# A nanobody against a MoaD family protein

The target was a MoaD family protein from Eggerthellaceae, possibly a single domain of it.

Target sequence: MLVKFFATYRQIAGCKSCDVPAPQDVLALMEELSKRWPEFRNLILNEDGTDKGDDVIIMVNGRHIEHLEGVATPLTEQDYVAVTPLVAGG

Starting nanobody, numbered sequentially along the chain: QVQLVESGGGLVRTGGSLRLSCAASGSIRRGYYRKWYRQAPGLQREWIATIGFNGKVRYASSVEGRFTGSRENEETVYLYLNNLEPEDTAVYYCEVHKYGRTDSYWGQGTQVTVSS

Computed backbone of the complex, before any changes:
Amino acid sequence: MLVKFFATYRQIAGCKSCDVPAPQDVLALMEELSKRWPEFRNLILNEDGTDKGDDVIIMVNGRHIEHLEGVATPLTEQDYVAVTPLVAGG
Amino acid sequence: QVQLVESGGGLVRTGGSLRLSCAASGSIRRGYYRKWYRQAPGLQREWIATIGFNGKVRYASSVEGRFTGSRENEETVYLYLNNLEPEDTAVYYCEVHKYGRTDSYWGQGTQVTVSS
């Protein structure tokens, strides 16, 4: 599954895009990103493992997850995910 | 509306074990976080565990390795308390909230008392 990073997230990941095995849903993706790049953990997840939905923009196939099932949105290997910070000042 | 009922609390000796249950009534679907908290007298409520949508569990460091959370089904989750110590004495609460929401539903709590 292709994941694209934008703004300051590119520096954290060290790439503009990367391949990540498709997890079950967007929350599981956020957990996997936080595992692979520890700096994401405090940016996208709360200490209790719940999502920081107000701090991150996630697009699945060009649609913001708020128009889908939020962080419960299912993912497949054919999906294209974009991840960008909300707070990056535009 | 969601209603939560905890059960399984009681008095247990140091080193003992208990299983707490949290049963939800109402429409619980995918996208609801299920969490366990505890509150000892005079202290703030402490987060213990979060059971994710796929049954994956994240623990507070204070209980990791001793406590195990699990999901039985969409309505019922458990918290297994092992190697209990007097410091684990507290009222244990379950909590549920939907992703993207700030409002939570709480159970009444179940008392766990660990004697020397």
């Amino acid at each position: 599954m292709l994941v694209k990073f934008f703004a300051t997230y590119r520096q954290i990941a060290g790439c503009k895009s990367c391949d990540v095995p498709a997890p079950q849903d967007v929350l599981a993706l956020m957990e996997e990103l936080s595992k692979r790049w520890p700096e994401f953990r405090n940016l996208i997840l709360n200490e209790d493992g719940t999502d920081k939905g107000d701090d991150v923009i996630i697009m699945v196939n060009g649609r913001h997850i708020e128009h889908l099932e939020g962080v419960a949105t299912p993912l497949t290997e054919q999906d294209y995910v974009a991840v960008t910070p909300l707070v990056a000042g535009g | 509306q969601v209603q939560l009922v905890e059960s399984g609390g009681g008095l247990v000796r140091t080193g003992g074990s208990l299983r707490l249950s949290c049963a939800a009534s109402g429409s619980i679907r995918r996208g609801y976080y299920r969490k366990w908290y505890r509150q000892a007298p005079g202290l703030q409520r402490e987060w213990i565990a979060t059971i994710g949508f796929n049954g994956k569990v994240r623990y507070a460091s204070s209980v990791e390795g001793r406590f195990t959370g699990s999901r039985e089904n969409e309505e019922t989750v458990y918290l297994y308390l092992n190697n209990l110590e007097p410091e684990d004495t507290a009222v244990y609460y379950c909590e549920v909230h939907k992703y993207g929401r700030t409002d939570s539903y709480w159970g009444q709590g179940t008392q766990v008392t660990v004697s020397s």

All structures and binding effects here were a prediction model's estimates, and none was measured.

## CDR2 and the neighbouring loops

The first variant was Phe53→His/Tyr99→Phe. Binder Phe53 had packed against target Leu27, Val71 and Ala72, while Tyr99 lay along target Glu69 to Val71 and hydrogen-bonded to the Glu69 backbone. With these mutations, the binder was predicted to grip more loosely than the incumbent, still the starting design. His53 gained a hydrogen bond to target Asp25 but left Val71, and Phe99 lost the backbone bond. Neither mutation could be blamed individually.

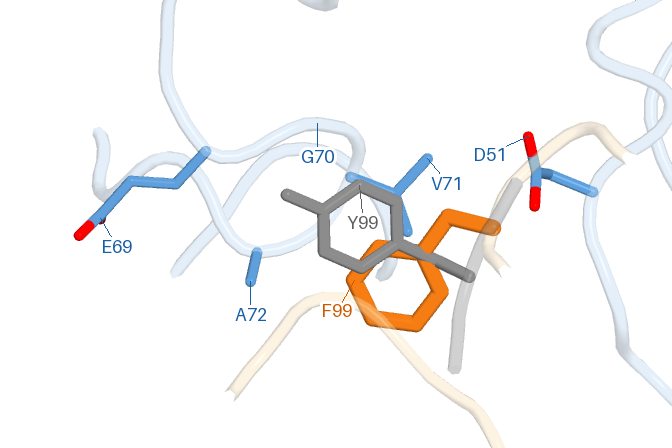
Tyr99→Phe beside target Glu69 to Ala72, with the old side chain gray, the new one orange and target residues blue. Here and below, any dashes link polar atoms that lie close in one sampled model; the description keeps to bonds found in a majority of the models.

Tyr33→Thr/Thr50→Ala/Tyr99→Arg changed all three loops. Binder Tyr33 had touched target Leu27 and Thr50 and hydrogen-bonded to both the side chain and backbone of target Asp51. The binder's own Thr50 had bonded to the target Asp48 backbone, and Tyr99 to that of Glu69. The complex was predicted to be far less stable. No reliable pose emerged, perhaps because two rings and several hydrogen bonds went at once.

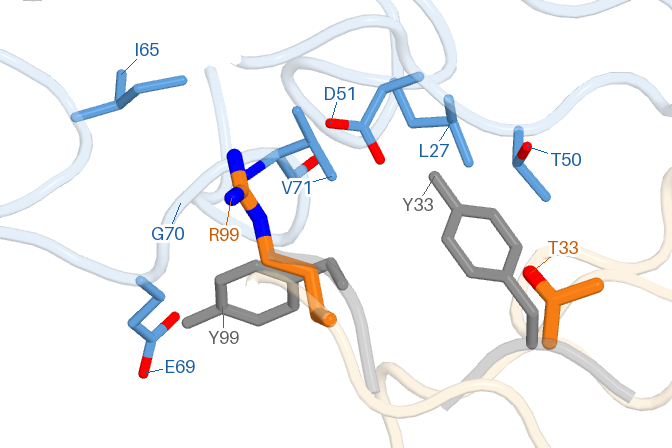
Tyr99→Arg/Tyr33→Thr laid onto the earlier pose, near target Leu27, Asp51 and Glu69 to Val71.

Arg58→Lys/Tyr99→Asp replaced that same CDR3 tyrosine and an arginine that bonded to the target Glu47 backbone while resting against like-charged target Arg41. The predicted effect on binding was a reduction. The pose shifted, Lys58 settled against target Asp48, and Asp99 only grazed target Asp51. A short carboxylate was probably a poor substitute for a ring on this acidic surface.

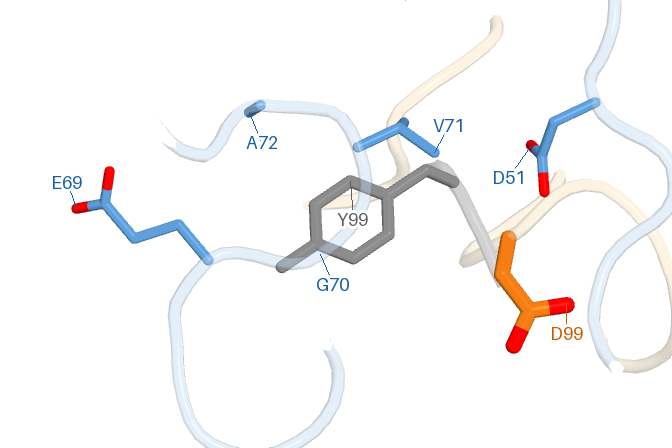
Tyr99→Asp with target Asp51 and Glu69 to Ala72.

In Arg30→Ser/Asn54→Lys, the binder's arginine had formed a salt bridge with target Asp25, and its asparagine had brushed target Gln24 and Ala28. Predicted affinity was much lower than the incumbent's. The model could not place the binder confidently, so the lost salt bridge was only a suspect.

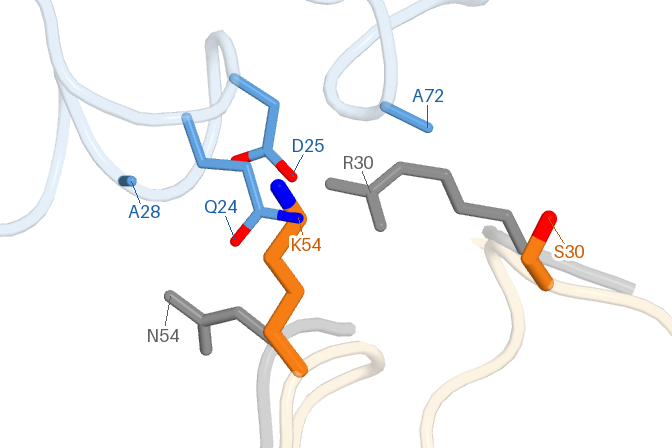
Asn54→Lys/Arg30→Ser laid onto the earlier pose, near target Gln24, Asp25, Ala28 and Ala72.

Thr50→Lys/Asn54→Val altered the binder threonine bonded to the target Asp48 backbone, along with the lightly engaged asparagine. Modelled binding was much weaker. Again there was no trustworthy pose; a long lysine may not have fitted where the threonine sat.

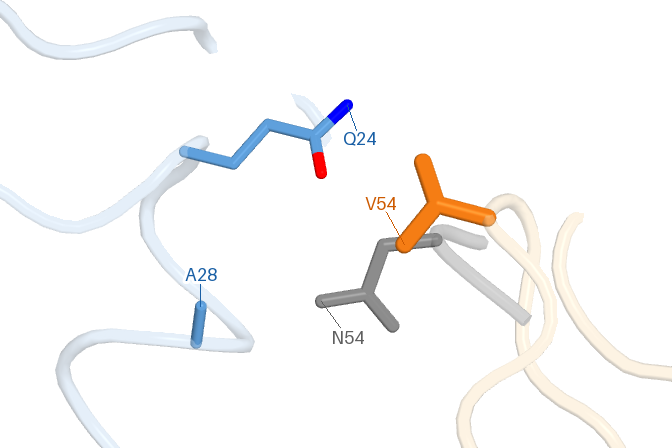
Asn54→Val laid onto the earlier pose, near target Gln24 and Ala28.

Gly52→Asp added a side chain at a CDR2 position with no consistent target contact. With it, predicted binding was enhanced, and this variant became the incumbent. Asp52 packed against target Leu27, although it lay near like-charged target Glu31. Binder Arg58 gave up its Glu47 bond for a salt bridge with Glu31 and packing on target Asp48. The added packing and ion pair plausibly outweighed the repulsion.

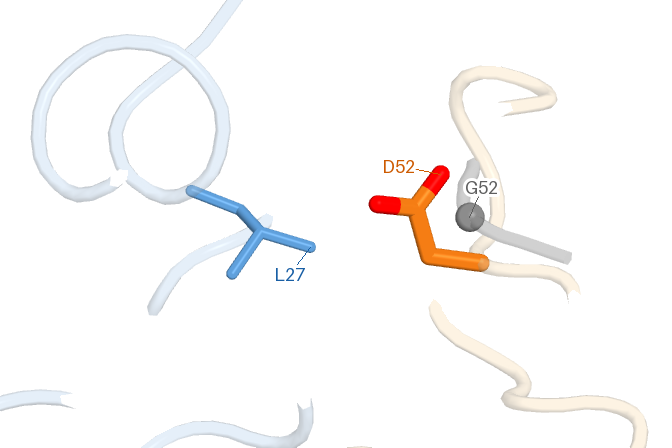
Gly52→Asp beside target Leu27.

## Around target Leu27, Asp25 and Asp51

Tyr33→Ser/Phe53→Ser/Arg58→Ala shortened the binder's partner for target Asp51, its ring over target Leu27, Val71 and Ala72, and its bridge to target Glu31. The binder was expected to hold far more loosely than the incumbent. No dependable pose was found, probably because three substantial contacts were stripped together.

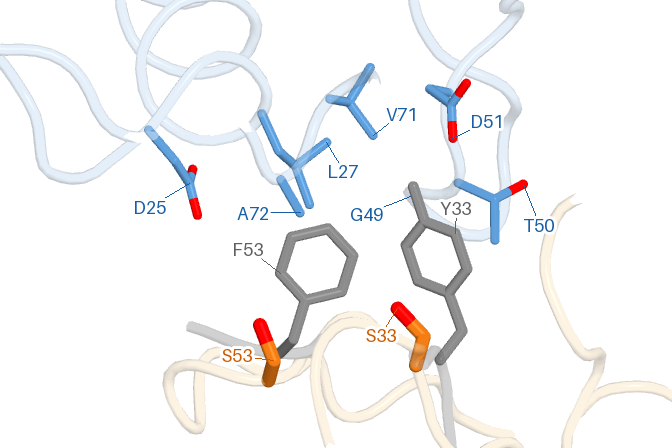
Tyr33→Ser/Phe53→Ser laid onto the earlier pose, near target Leu27, Asp51, Val71 and Ala72.

Tyr33→Phe removed only the hydroxyl from the binder residue that bonded to target Asp51. The modelled complex was less stable. The ring still packed on target Leu27 and Thr50, but both hydrogen bonds vanished, and binder Arg58 left target Asp48. This single mutation suggested that the hydroxyl mattered in its own right.

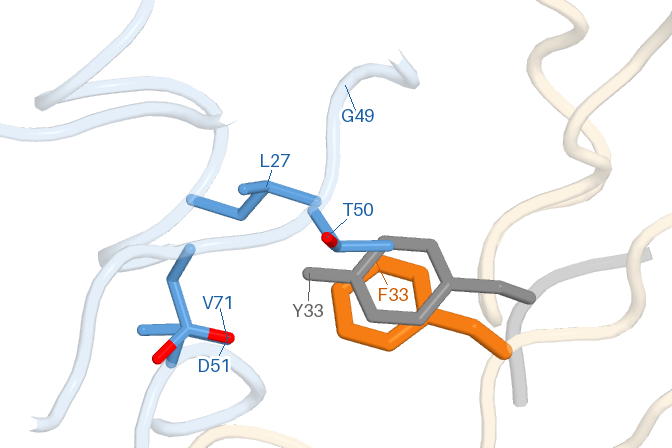
Tyr33→Phe among target Leu27, Thr50, Asp51 and Val71.

For Thr50→Arg/Tyr99→Phe, the incumbent's threonine had packed on target Asp48, and its tyrosine had covered target Glu69 to Ala72, with a bond to the Glu69 backbone. The computed effect was a large reduction in binding. Arg50 reached target Gly49 and Thr50 instead, binder Asp52 came off target Leu27, and Phe99 kept most of the packing without the bond. The bulky arginine may have displaced CDR2.

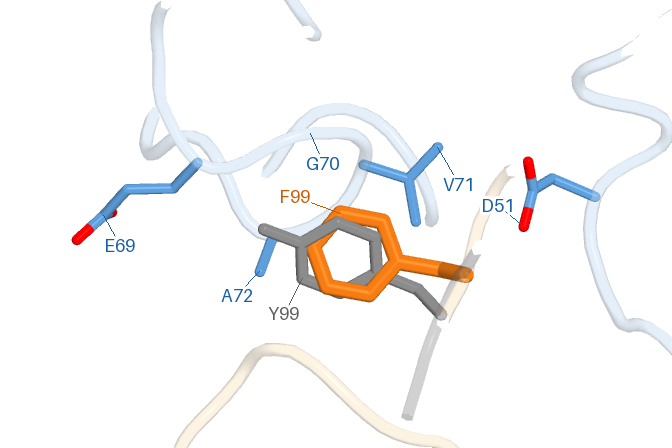
Tyr99→Phe with target Asp51 and Glu69 to Ala72.

Arg30→Asp reversed the charge of the binder residue paired with target Asp25. Affinity was predicted to be far lower. Asp30 found no lasting contact, and a new salt bridge from binder Lys56 to target Glu31 did not compensate. The nearby acidic residues most likely favored a positive charge here.

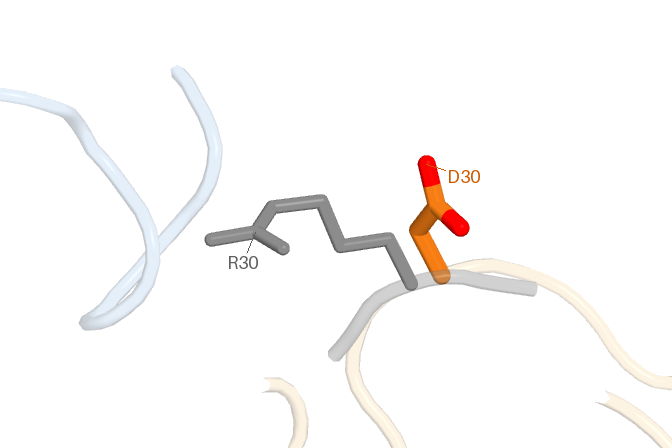
Arg30→Asp, with the old binder laid onto the new pose and no target residue close enough to draw.

Arg30→Asn/Thr50→Ser/Asp52→Pro changed the binder's contacts with target Asp25, Asp48 and Leu27, respectively. Predicted binding was much weaker. Ser50 bonded to the Asp48 backbone and Pro52 still met Leu27, but Asn30 merely skimmed target Glu69, and binder Tyr33 and Phe53 both left Leu27. The missing charge and thinner packing could each have contributed.

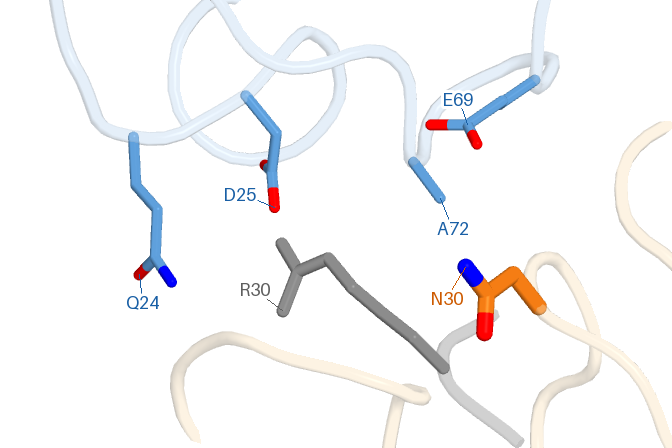
Arg30→Asn near target Gln24, Asp25, Glu69 and Ala72.

Tyr33→Trp/Asn54→Tyr enlarged the binder's Asp51 partner and an asparagine that by then hydrogen-bonded to target Asp25. Binding was sharply reduced in the model. Trp33 added target Val71 and kept the Asp51 side-chain bond but lost the backbone one, while Tyr54 packed on target Gln24 and Asp25, still bonding to the latter. Binder Arg30 lost its salt bridge and Asp52 left target Leu27, suggesting that the larger rings unseated their neighbours.

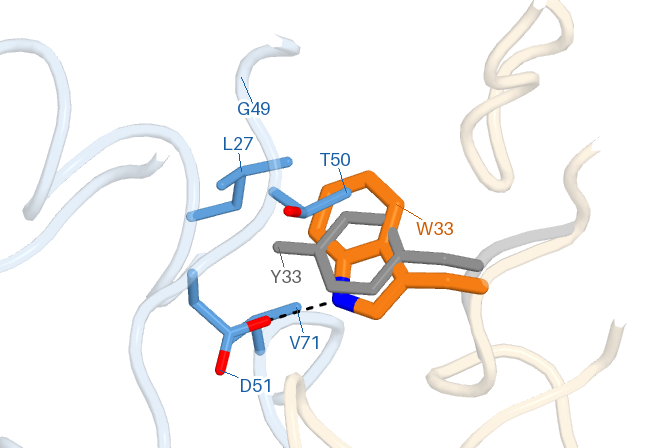
Tyr33→Trp near target Leu27, Thr50, Asp51 and Val71, with the old binder laid onto the new pose.

## CDR3, CDR1 and the flanking target surfaces

Next came Asn54→Arg/Tyr99→Phe/Arg101→Gly. Binder Asn54 had bonded to target Asp25, Tyr99 had lain along target Glu69 to Ala72, and Arg101 had made no regular contact. The binder was predicted to grip more tightly than the incumbent, and all three mutations were carried forward. Arg54 packed on target Leu27 and formed a salt bridge with target Glu31, Phe99 stayed on Glu69 to Val71, and Gly101 grazed target Asp54. Binder Arg29 gained a bond to the target Leu68 backbone, and Arg30 exchanged Asp25 for Glu69 and Ala72. Arginine's long stem and positive tip seemed suited to the Leu27 and Glu31 pair, though its share of the gain was not isolated.

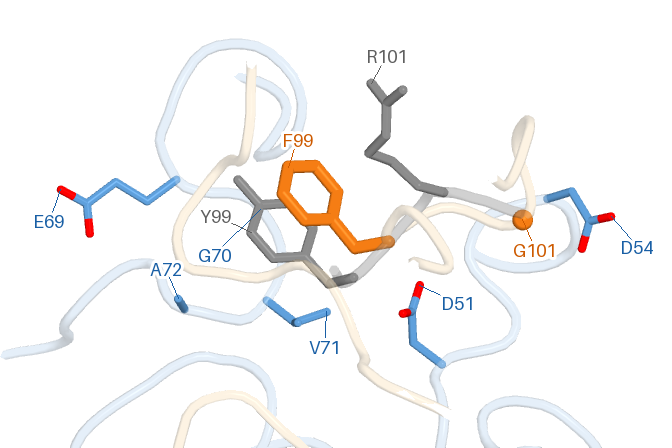
Tyr99→Phe/Arg101→Gly with target Asp51, Asp54 and Glu69 to Ala72.

Phe99→Ile/Gly100→Thr replaced the binder's ring on target Glu69 to Val71 and a glycine whose backbone bonded to target Asp51. The complex was expected to be less stable. Ile99 moved to target Val71 and Ala72, and Thr100 made only glancing contacts. Binder Arg29 and Arg30 lost their links to target Leu68, Glu69 and Ala72, so the branched side chains may have disturbed both loops.

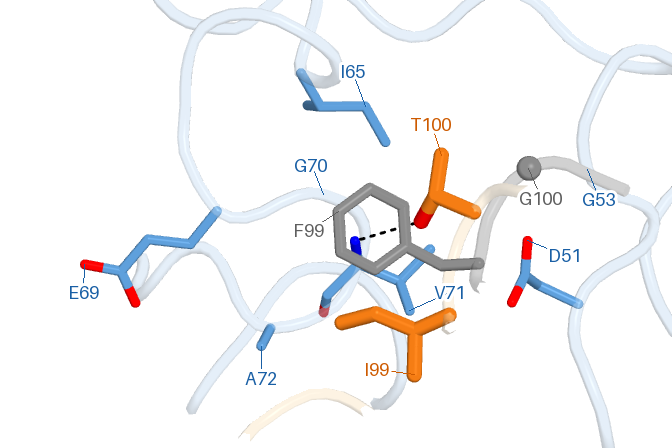
Phe99→Ile/Gly100→Thr near target Asp51, Ile65 and Glu69 to Ala72.

In Arg29→Lys/Tyr33→Ser/Asp52→Glu, the original binder residues had engaged the target's Leu68 backbone, Thr50 and Asp51, and Leu27, respectively. The predicted effect was a steep reduction in binding. Lys29 bonded to the target Glu66 backbone and Glu52 kept the aspartate's contacts, but Ser33 hardly reached target Thr50. Losing the tyrosine's bonds to Asp51 was the likeliest cause.

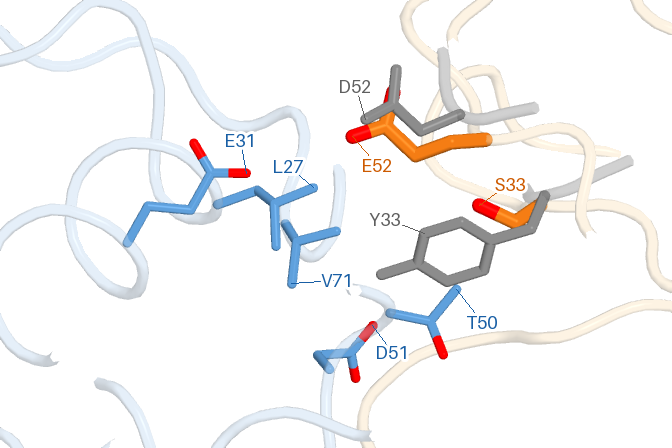
Tyr33→Ser/Asp52→Glu near target Leu27, Glu31, Thr50 and Asp51.

Tyr33→Asn/Asp52→Ile again changed the binder's partners for target Asp51 and Leu27. Computed affinity was far below the incumbent's. Asn33 touched target Thr50 but made no bond to Asp51, Ile52 barely met Leu27, and binder Arg54 also left that leucine. A short polar residue apparently lacked tyrosine's reach, and greater hydrophobicity at 52 did not ensure packing.

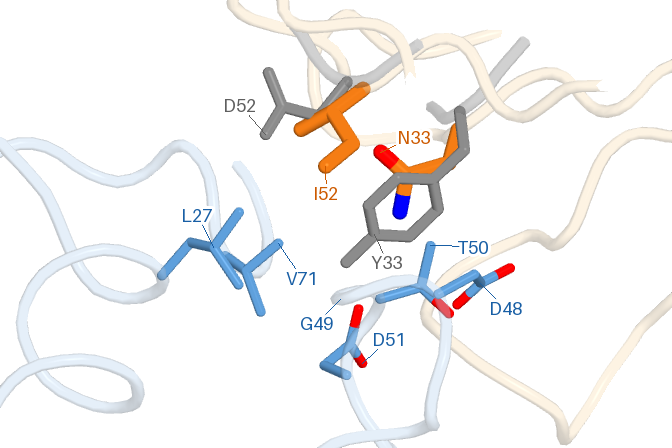
Tyr33→Asn/Asp52→Ile near target Leu27 and Asp48 to Asp51.

Tyr32→Asp/Phe53→His combined a binder position without steady target contact and the ring lying on target Asp25, Leu27, Val71 and Ala72. Predicted binding was stronger, making this the incumbent. His53 hydrogen-bonded to Asp25 and, unlike in the first variant, kept all three hydrophobic contacts. Binder Gly100 gained a backbone bond to target Asp54. A polar ring plausibly suited this mixed patch, but Asp32 still made no steady contact, and any part it played was unexplained.

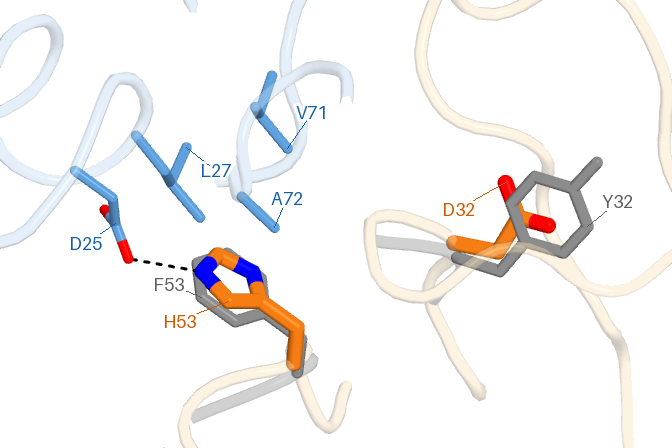
Phe53→His/Tyr32→Asp with target Asp25, Leu27, Val71 and Ala72.

Phe99→Tyr/Gly100→Ser/Gly101→His altered three consecutive binder residues. Phe99 had packed on target Gly70, the Gly100 backbone had bonded to target Asp51 and Asp54, and Gly101 had brushed Asp54. Predicted binding was reduced. Tyr99 added a bond to the Gly70 backbone and His101 stayed peripheral, but Ser100 lost both of the glycine's bonds, and binder Arg29 released target Leu68. As with threonine, a side chain at 100 may have prevented the loop's close approach.

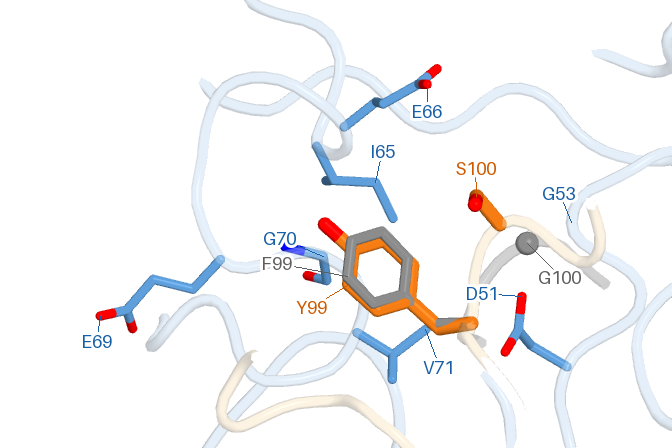
Phe99→Tyr/Gly100→Ser near target Asp51, Glu66 and Glu69 to Val71.

## The whole interface

The best design carried Tyr32→Asp/Gly52→Asp/Phe53→His/Asn54→Arg/Tyr99→Phe/Arg101→Gly. It was predicted to bind far better than the starting nanobody, with a confidently modelled interface.

Final sequence: QVQLVESGGGLVRTGGSLRLSCAASGSIRRGDYRKWYRQAPGLQREWIATIDHRGKVRYASSVEGRFTGSRENEETVYLYLNNLEPEDTAVYYCEVHKFGGTDSYWGQGTQVTVSS

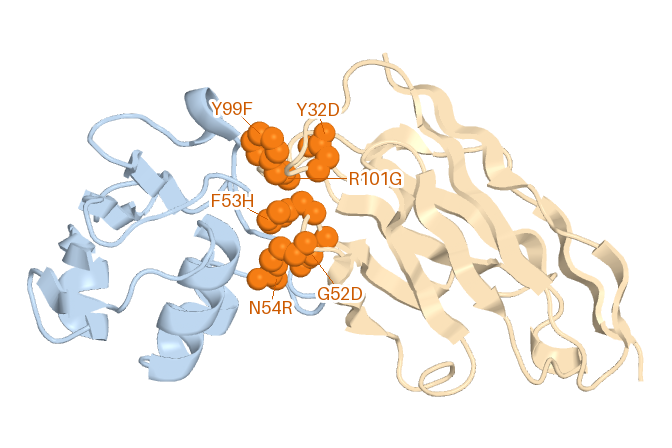
The final complex, with the target pale blue, the binder pale orange and side chains differing from the start as orange spheres.

The predictions favored a binder that covered target Leu27, Val71 and Ala72 while answering the surrounding acidic residues. Single mutations gave the clearest evidence: tyrosine at binder position 33 to bond with target Asp51, arginine rather than an acid at 30, and aspartate rather than glycine at 52, against target Leu27.

Combined mutations supported, less directly, a ring at binder position 53, with histidine also able to bond to target Asp25, and arginines at 54 and 58 for target Glu31. They also pointed to an aromatic residue at 99 over target Gly70, glycine at 100 for backbone bonds to target Asp51 and Asp54, and a compact threonine at 50 beside target Asp48. Binder Lys35 and Trp47 also held Asp48 but were never varied, and Arg29 bonded to the target backbone at Glu66 and Leu68.

On these predictions, the changes to avoid were replacing binder Tyr33, removing the positive charge at 30, putting long basic residues at 50, losing the ring at 99 and adding a side chain at 100.